A phenylalanine and an isoleucine that lie bare on the surface give this site its character: they form a greasy patch on an otherwise polar, charged face. The patch belongs to the plasmid maintenance system killer protein from the endosymbiont GvMRE of Glomus versiforme, and the binder set against it is a nanobody. Every structure and every binding effect described here is computed, not measured, and any of them could be mistaken.

Target sequence: MTAKKLFKDKDTEKVWNRIFVKKWSPSLQKKAWEEMTTLFAFAANLNQLKTIFGTDLEKLKGRRQGQHSIRVNDQFRLCFIWETGKVYQVELVDYHKERK
Starting nanobody: QVQLVESGGGLVQAGGTLKLSCAASGSTSSIILMAWYRQAPGKQRELVASIDSGGDTFYADSVKGRFTISKDNAENTLYLRMNSLKPEDTAVYYCKAILRLRGERYQYWGQGTQVTVSS

Backbone model:
Amino acid sequence: MTAKKLFKDKDTEKVWNRIFVKKWSPSLQKKAWEEMTTLFAFAANLNQLKTIFGTDLEKLKGRRQGQHSIRVNDQFRLCFIWETGKVYQVELVDYHKERK
Amino acid sequence: QVQLVESGGGLVQAGGTLKLSCAASGSTSSIILMAWYRQAPGKQRELVASIDSGGDTFYADSVKGRFTISKDNAENTLYLRMNSLKPEDTAVYYCKAILRLRGERYQYWGQGTQVTVSS
Repeated sequence: MTAKKLFKDKDTEKVWNRIFVKKWSPSLQKKAWEEMTTLFAFAANLNQLKTIFGTDLEKLKGRRQGQHSIRVNDQFRLCFIWETGKVYQVELVDYHKERK
Repeated sequence: QVQLVESGGGLVQAGGTLKLSCAASGSTSSIILMAWYRQAPGKQRELVASIDSGGDTFYADSVKGRFTISKDNAENTLYLRMNSLKPEDTAVYYCKAILRLRGERYQYWGQGTQVTVSS
């Protein structure tokens, strides 16, 4: 049985731990950390999660069906699996470059 | 655009009570949610309680029934009444505000107030 991981990749985990990731700007990493702080805190409270994120939260389609995303800025999103009030496989994604 | 100042922390014996305050100033009409987080040494910052602009509240399981969040909208002040305090409640407590302004979200933190619960 494969355990569900909180982060999909090490770079996103570094951002959560406030460890600098060279390929991303400091402002992106600060914003992504702030969004993760909110996402993790409110994952079990769908009503407040929707109130906070509004239209920045969306359910994904296509290759990412079964995932959600939160807009971080005009170029980047946090993608994740959301099940039964829990968040898994969190990934900071450049959606302009995403090919599926 | 929002400044948050916490107060009311201190040293208290187990079983005791404290009331934390967080005074908000600036663009306070844009606040959609306020919350108390806490961070113990060596741990990640965690949500304790929240209240949104509609008055809906949420509490972490570890504090439910012991802590009460409230907000005085006229004074733009967030409160946390902490009863039946335990040593595990020892942490720096942070006030957080989330704003929505012209479609963008902004998050602001206070500088924190120390709560120490001795056995």

Residues are numbered sequentially along each chain. On the target, the greasy patch is F42 and I52. Around it lie the acidic E34, E35 and D56, the basic K31 and R71, and the polar Q48.

In the starting design, I32 and L33 of the binder's first loop (CDR1) and I98 of its third (CDR3) cover target I52, while L33 and framework L47 cover F42. S50 and D56 of the second loop (CDR2) hydrogen-bond to target Q48. In CDR3, R105 forms salt bridges with target E35 and D56, E104 pairs with target R71, and the R100 side chain hydrogen-bonds to the backbone of target I52 and F53. Each round below changes the running best, and a change is kept only if the prediction improves.

The first round combines D56R + F58M + I98L + E104D. Binder D56 offers a backbone hydrogen bond to target Q48, F58 only grazes A41, N45 and Q48, I98 covers I52, and E104 pairs with R71. Introduced into the binder, D56R + F58M + I98L + E104D gives a predicted affinity that is badly compromised. The model finds no placement it can trust, so the new contacts are unknown. One possible factor is that aspartate is shorter than glutamate and may reach R71 less well, but the group cannot be untangled. The starting design stays the running best.

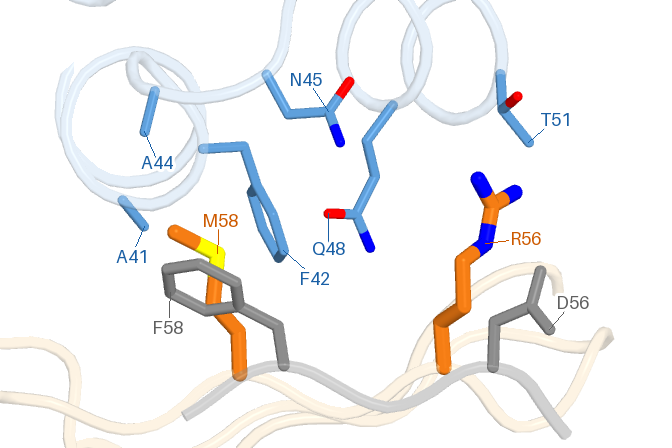
Binder substitutions D56R and F58M, old side chains gray and new ones orange, near target A41, F42 and Q48 in blue. The close-ups each come from a single predicted structure, whose polar contacts are dashed; some don't hold up in repeat predictions, and the text doesn't count them.

The next round is D56W alone, at the CDR2 position whose backbone bonds to target Q48. The thing to know about D56W is that it is predicted to leave the interaction with the target about as it was. The tryptophan lies against Q48, but the backbone hydrogen bond is gone, as are I98's contact with I52 and R105's packing against target D56. The new surface probably offsets what is lost. The substitution is not carried forward.

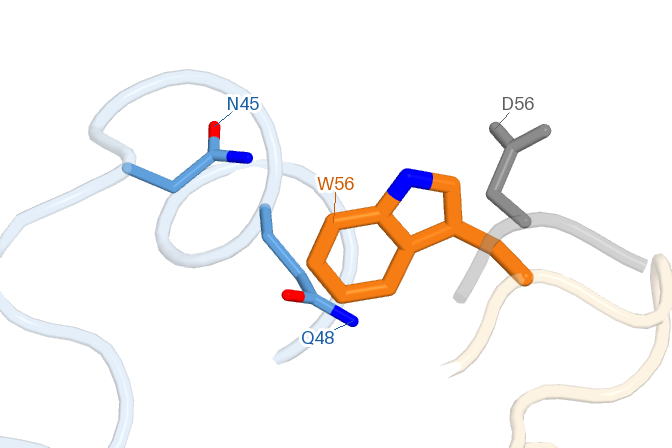
Binder substitution D56W beside target N45 and Q48.

Now I98V + R105F. Binder I98 covers target I52. R105 does far more: its backbone bonds to K31, and its side chain pairs with E35 and D56, lies along I52 and F53, and bonds to the backbone of R71. Entry for the I98V + R105F variant of this binder. Verdict: a severely impaired binder, by prediction. No reliable placement emerges. Phenylalanine carries no charge to answer the two target acids, which is a likely reason, though I98V changes at the same time. The running best is unchanged.

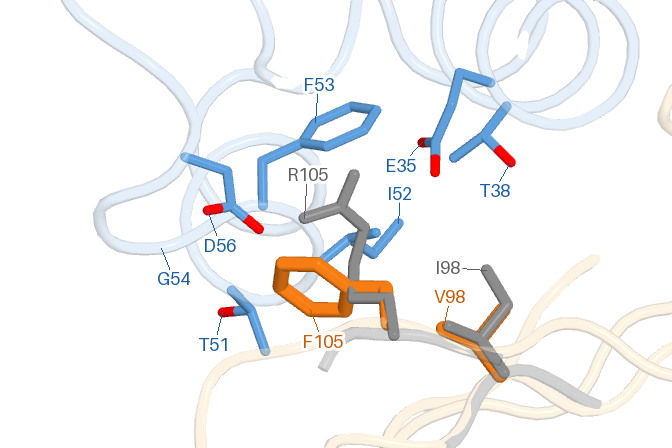
Binder substitutions R105F and I98V, laid onto the earlier design's pose, near target E35, I52, F53 and D56.

The following round is S50E + R105E. Binder S50 sits against target F42 and hydrogen-bonds to Q48, and R105 is the same many-handed arginine. Should S50E + R105E be adopted, the target is expected to be held much more weakly. Again the model settles on no dependable pose. A glutamate at 105 would bring negative charge towards the acids E35 and D56, so repulsion is a fair inference, with S50E's share unknown. The pair is dropped.

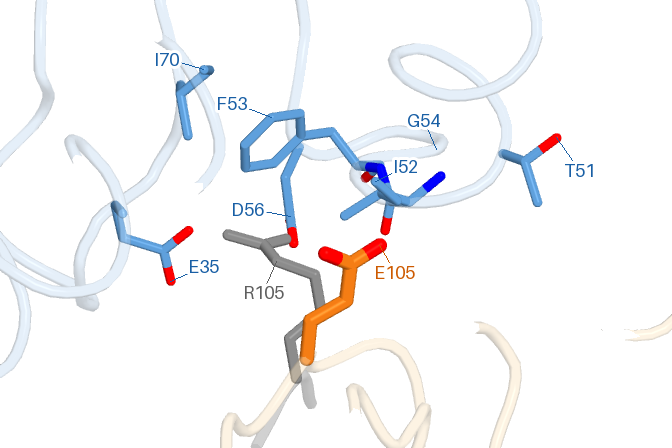
Binder substitution R105E, laid onto the earlier design's pose, near target E35, I52, F53 and D56.

F58M comes next, this time by itself. Binder F58, at the end of CDR2, only brushes target A41, N45 and Q48. Binding after F58M is predicted to be stronger, and M58 joins the running best. The methionine rests on F42, A44 and N45. Nearby, I32 reaches T51, D52 meets Q48 and I98 touches F42, although Q44 loses W16 and N17 and S50 loses F42. A flexible, greasy side chain plausibly suits F42 here. The first round's collapse is therefore hard to blame on F58M alone.

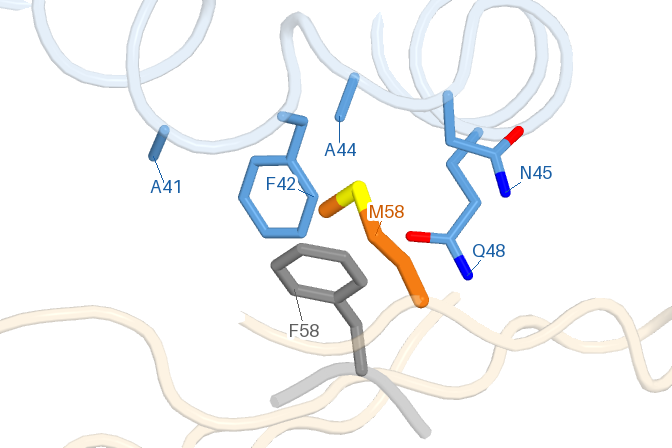
Binder substitution F58M beside target F42, A44, N45 and Q48.

I51V + D52F + I98E + R100K follows. Binder I51 scarcely meets target Q48, D52 lies against Q48, I98 covers F42 and I52, and the R100 side chain bonds to the backbone of T51 and I52. It is the I51V + D52F + I98E + R100K variant whose binding to the target is assessed here, and that binding is predicted to be far weaker than that of the running best. No pose can be trusted. Placing a charged glutamate where isoleucine met greasy residues is one likely cost among several changes. M58 remains the only change kept.

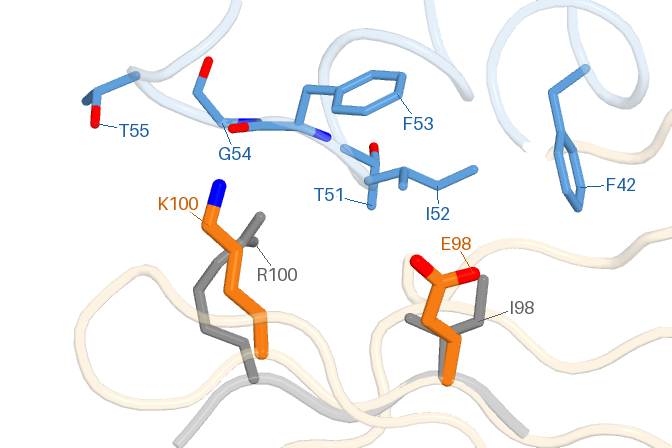
Binder substitutions R100K and I98E, laid onto the earlier design's pose, near target F42, T51, I52 and F53.

In S53N + R100G, binder S53 has only a glancing contact with target T51, while R100 holds the backbone of T51 and I52. Introduced into the binder, S53N + R100G gives a predicted affinity that is compromised, plainly but not drastically. N53 still just grazes T51. G100 has no steady contact, and R105 loses a hydrogen bond to the backbone of I52. Glycine has no side chain with which to replace the arginine's bonds, the likelier source of the loss. The pair is set aside.

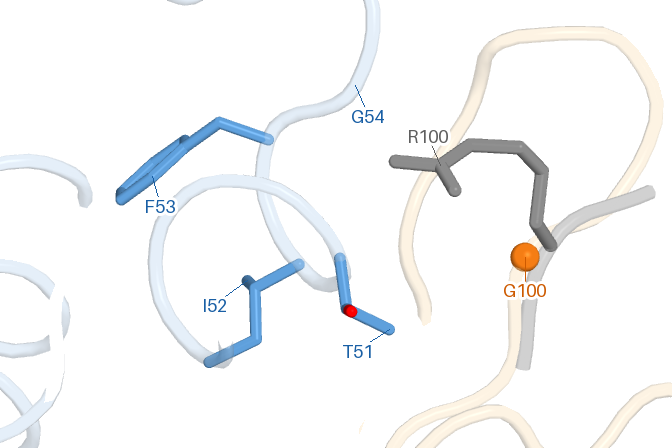
Binder substitution R100G near target T51, I52 and F53.

I51R is tried alone, at a CDR2 position that hardly meets target Q48. The thing to know about I51R is that it is predicted to leave the interaction with the target essentially alone. R51 touches Q48 as lightly as before, and I98 loses its contact with F42. With so little contact at 51 either way, a small effect is unsurprising. The running best keeps I51.

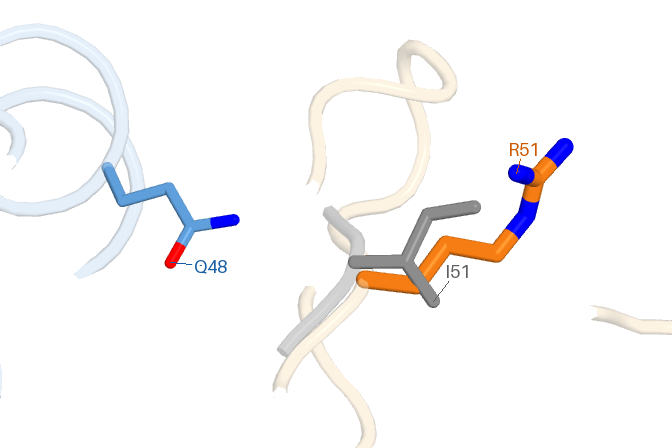
Binder substitution I51R beside target Q48.

S50L + I51T + D52N + R100W is next. Binder S50 hydrogen-bonds to target Q48, I51 barely meets it, D52 lies against it, and R100 holds the backbone of T51 and I52. Entry for the S50L + I51T + D52N + R100W variant of this binder. Verdict: a greatly impaired binder, by prediction. The nanobody docks differently: L50 lies on F40, N52 bonds to the backbone of F40 and A41, T51 has no steady contact, and W100 merely skims T38 and F42. Tryptophan cannot replace arginine's charge, but with the whole pose moved, no single change can be blamed. Nothing is kept.

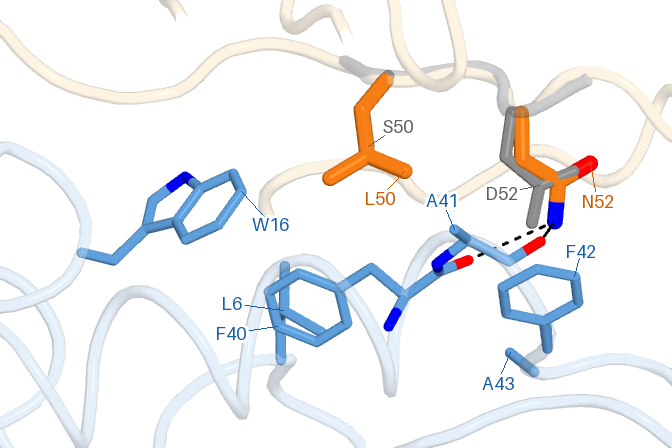
Binder substitutions D52N and S50L, with the old binder laid onto the new pose, near target F40, A41 and F42.

D56I + Q107H pairs two loops. Binder D56 hydrogen-bonds to target N45 and, through its backbone, to Q48, while Q107 in CDR3 has no steady contact. Should D56I + Q107H be adopted, the target is expected to be held more tightly, and both changes enter the running best. The pose shifts. I56 only skims Q48, but H107 lies against E34 and E35 and hydrogen-bonds to E35. Y37 bonds to the backbone of T37, and Q44 regains W16 and N17, while I32 loses T51, and L33 and S50 lose Q48. A polar ring beside two acids is a plausible gain, though the pair was not split.

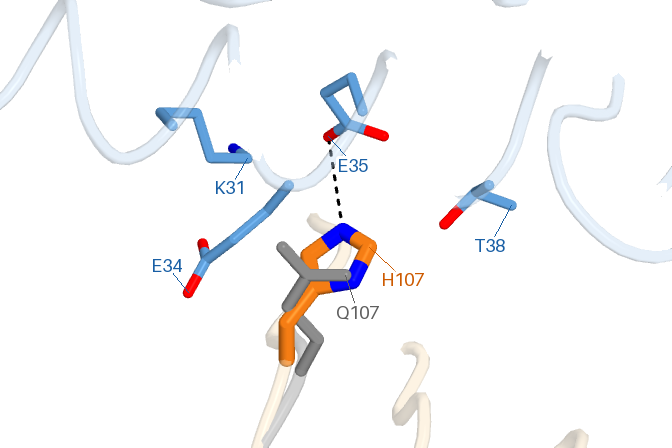
Binder substitution Q107H, with the old binder laid onto the new pose, near target K31, E34, E35 and T38.

L33W + H107K now alters CDR1 and that histidine. Binder L33 covers target F42 and I52, and H107 sits on E34 and E35. Binding after L33W + H107K is predicted to be much weaker. There is no dependable pose to read. Lysine's positive charge should suit the acids, so charge does not explain the result; tryptophan's greater bulk at 33 may. The running best keeps L33 and H107.

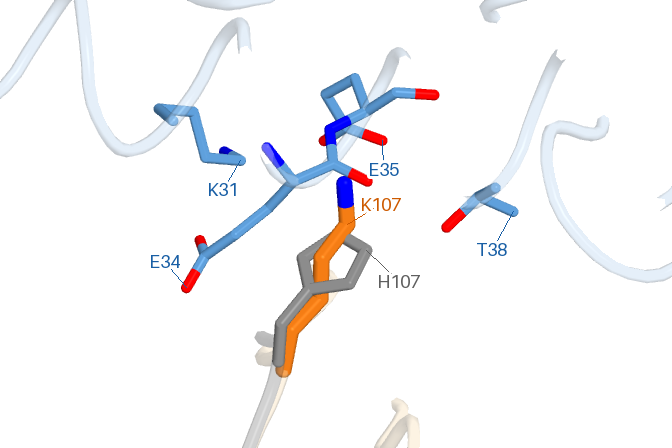
Binder substitution H107K, laid onto the earlier design's pose, near target K31, E34 and E35.

D52N + G54D + T57I + M58T reworks CDR2. Binder D52 just reaches target Q48, G54 and T57 have no steady contact, and M58 lies on F42, N45 and Q48. It is the D52N + G54D + T57I + M58T variant whose binding to the target is assessed here, and that binding is predicted to be stronger than that of the running best. All four changes are carried forward. N52 and T58 both hydrogen-bond to Q48, and T58 still covers F42; D54 and I57 remain without steady contact. Elsewhere Y37 meets T37, H107 meets K31 and W109 bonds to E34, while R105 leaves I52. Small polar side chains plausibly suit Q48, but the group shares the credit.

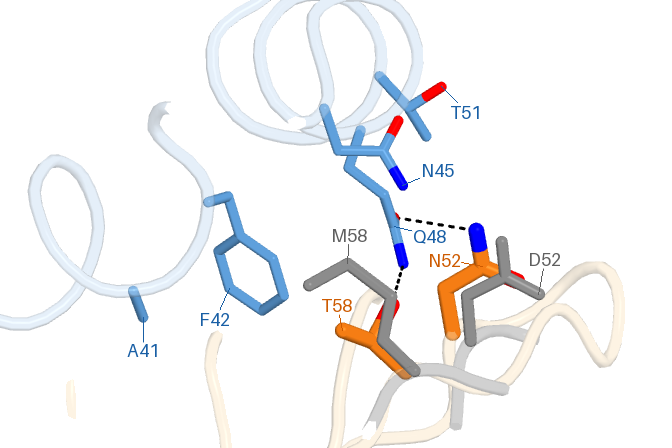
Binder substitutions M58T and D52N near target F42, N45 and Q48.

In I98P + G103L + R105K + H107F, all the changes fall in CDR3. Binder I98 lightly touches target T38 and I52, G103 lightly touches D56 and R71, R105 holds E35 and D56, and H107 rests on K31, E34 and E35. Introduced into the binder, I98P + G103L + R105K + H107F gives a predicted affinity that is severely compromised. The model offers no trustworthy pose. Phenylalanine lacks histidine's polar ring atoms and could not keep its bond to E35, one likely loss among several. The running best stands.

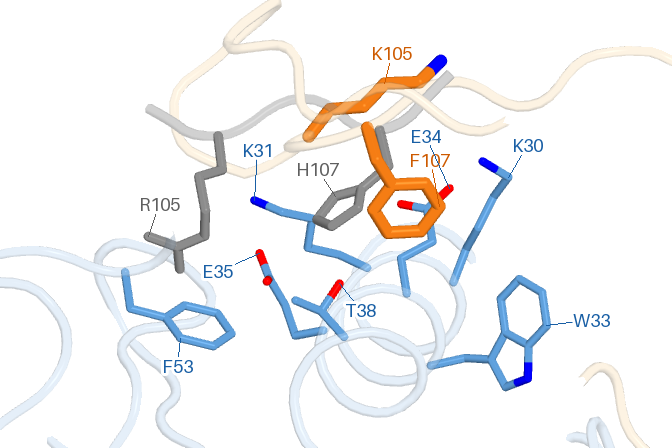
Binder substitutions R105K and H107F, laid onto the earlier design's pose, near target K31, E34, E35 and T38.

I98L is now made alone, where the isoleucine lightly touches target T38 and I52. The thing to know about I98L is that it is predicted to leave the interaction with the target nearly unchanged. L98 still skims I52, though N52 loses its bond to Q48. The two side chains are alike in size and greasiness, which fits. I98 is retained.

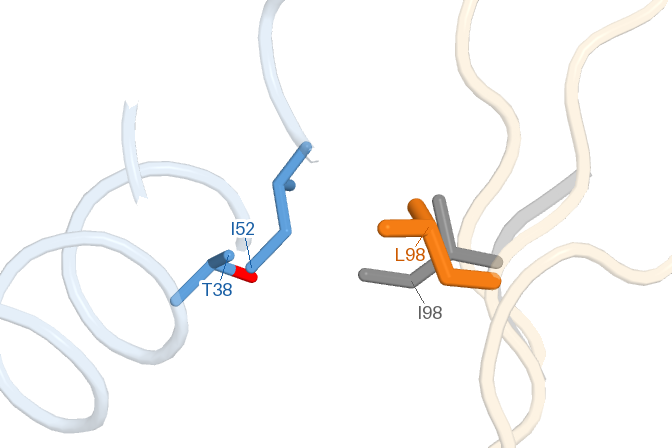
Binder substitution I98L beside target T38 and I52.

I32L + I56P + K96I + R105K spreads across all three loops. Binder I32 covers target I52, I56 grazes Q48, K96 hydrogen-bonds to T37 and T38, and R105 keeps its full set of contacts. Entry for the I32L + I56P + K96I + R105K variant of this binder. Verdict: a far poorer binder, by prediction. The pose shifts. K105 keeps the salt bridge with E35 but not the one with D56, I96 only skims T37, L32 skims F42 and I52, and P56 still grazes Q48. L47 and S50 both leave F42. Isoleucine cannot hydrogen-bond through its side chain as lysine does, which probably adds to the damage. None of it is adopted.

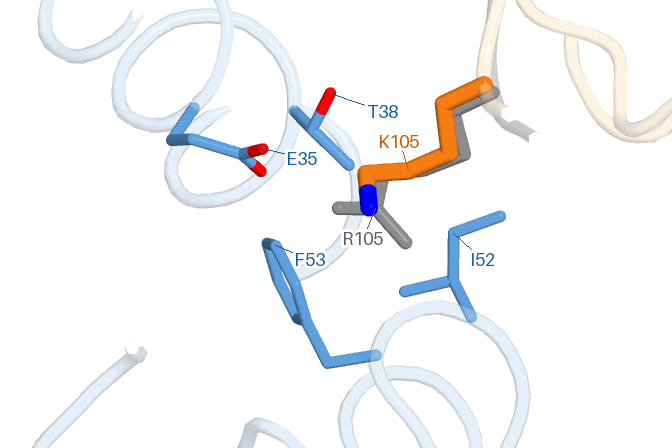
Binder substitution R105K, with the old binder laid onto the new pose, near target E35, T38, I52 and F53.

I98V + R105P returns to CDR3, where I98 skims target T38 and I52 and R105 bridges E35 and D56. Should I98V + R105P be adopted, the target is expected to be held far more weakly. V98 still skims I52, but P105 touches only D56. The salt bridges and the bonds to K31 and R71 vanish, and N52 loses Q48. R100 gains a bond to the backbone of T51, evidently too little to compensate. Proline's lack of charge is the likely reason, with I98V's part unresolved. The running best is unchanged.

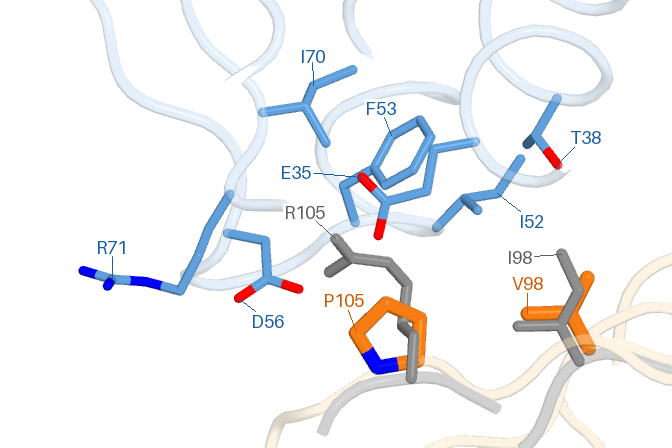
Binder substitutions R105P and I98V near target E35, I52, D56 and R71.

The overall best is thus the starting nanobody with D52N, G54D, D56I, T57I, F58T and Q107H, predicted to bind far more strongly than the start.

Final nanobody: QVQLVESGGGLVQAGGTLKLSCAASGSTSSIILMAWYRQAPGKQRELVASINSDGIITYADSVKGRFTISKDNAENTLYLRMNSLKPEDTAVYYCKAILRLRGERYHYWGQGTQVTVSS

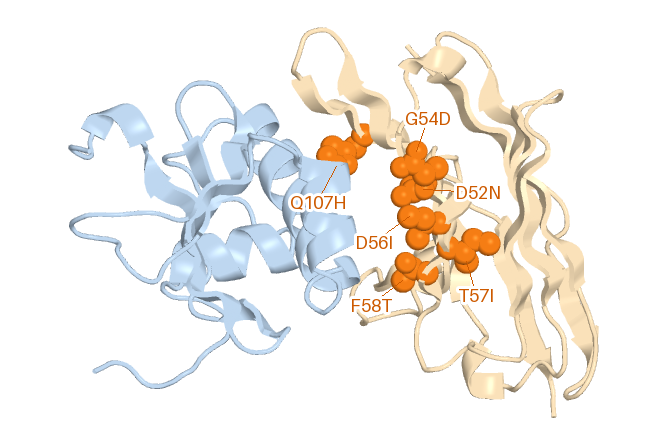
The whole final complex, target pale blue and binder pale orange, with the side chains that differ from the start as orange spheres.

What this target seems to want is an arginine at binder 105, between target E35 and D56. Phenylalanine, glutamate, lysine and proline there all come with large predicted losses, though never alone. Arginine at 100, bonding to the backbone near I52, looks similarly valuable; lysine, glycine and tryptophan all appear in weakened variants. The predictions also favor keeping E104 opposite R71 and K96 near T37 and T38.

Over F42 and I52, the predictions favor greasy side chains of moderate size at 32, 33 and 47. Position 98 accepts leucine as readily as isoleucine, while charge there is suspect. Beside Q48, small polar residues at 52 and 58 suit the best design, and histidine at 107 suits the acids E34 and E35, though both gains came in combinations. Positions 51 and 56 look more forgiving: arginine at 51 and tryptophan at 56 each changed little alone. Above all, avoid trading away the charge at 105, and avoid acids facing E35 and D56.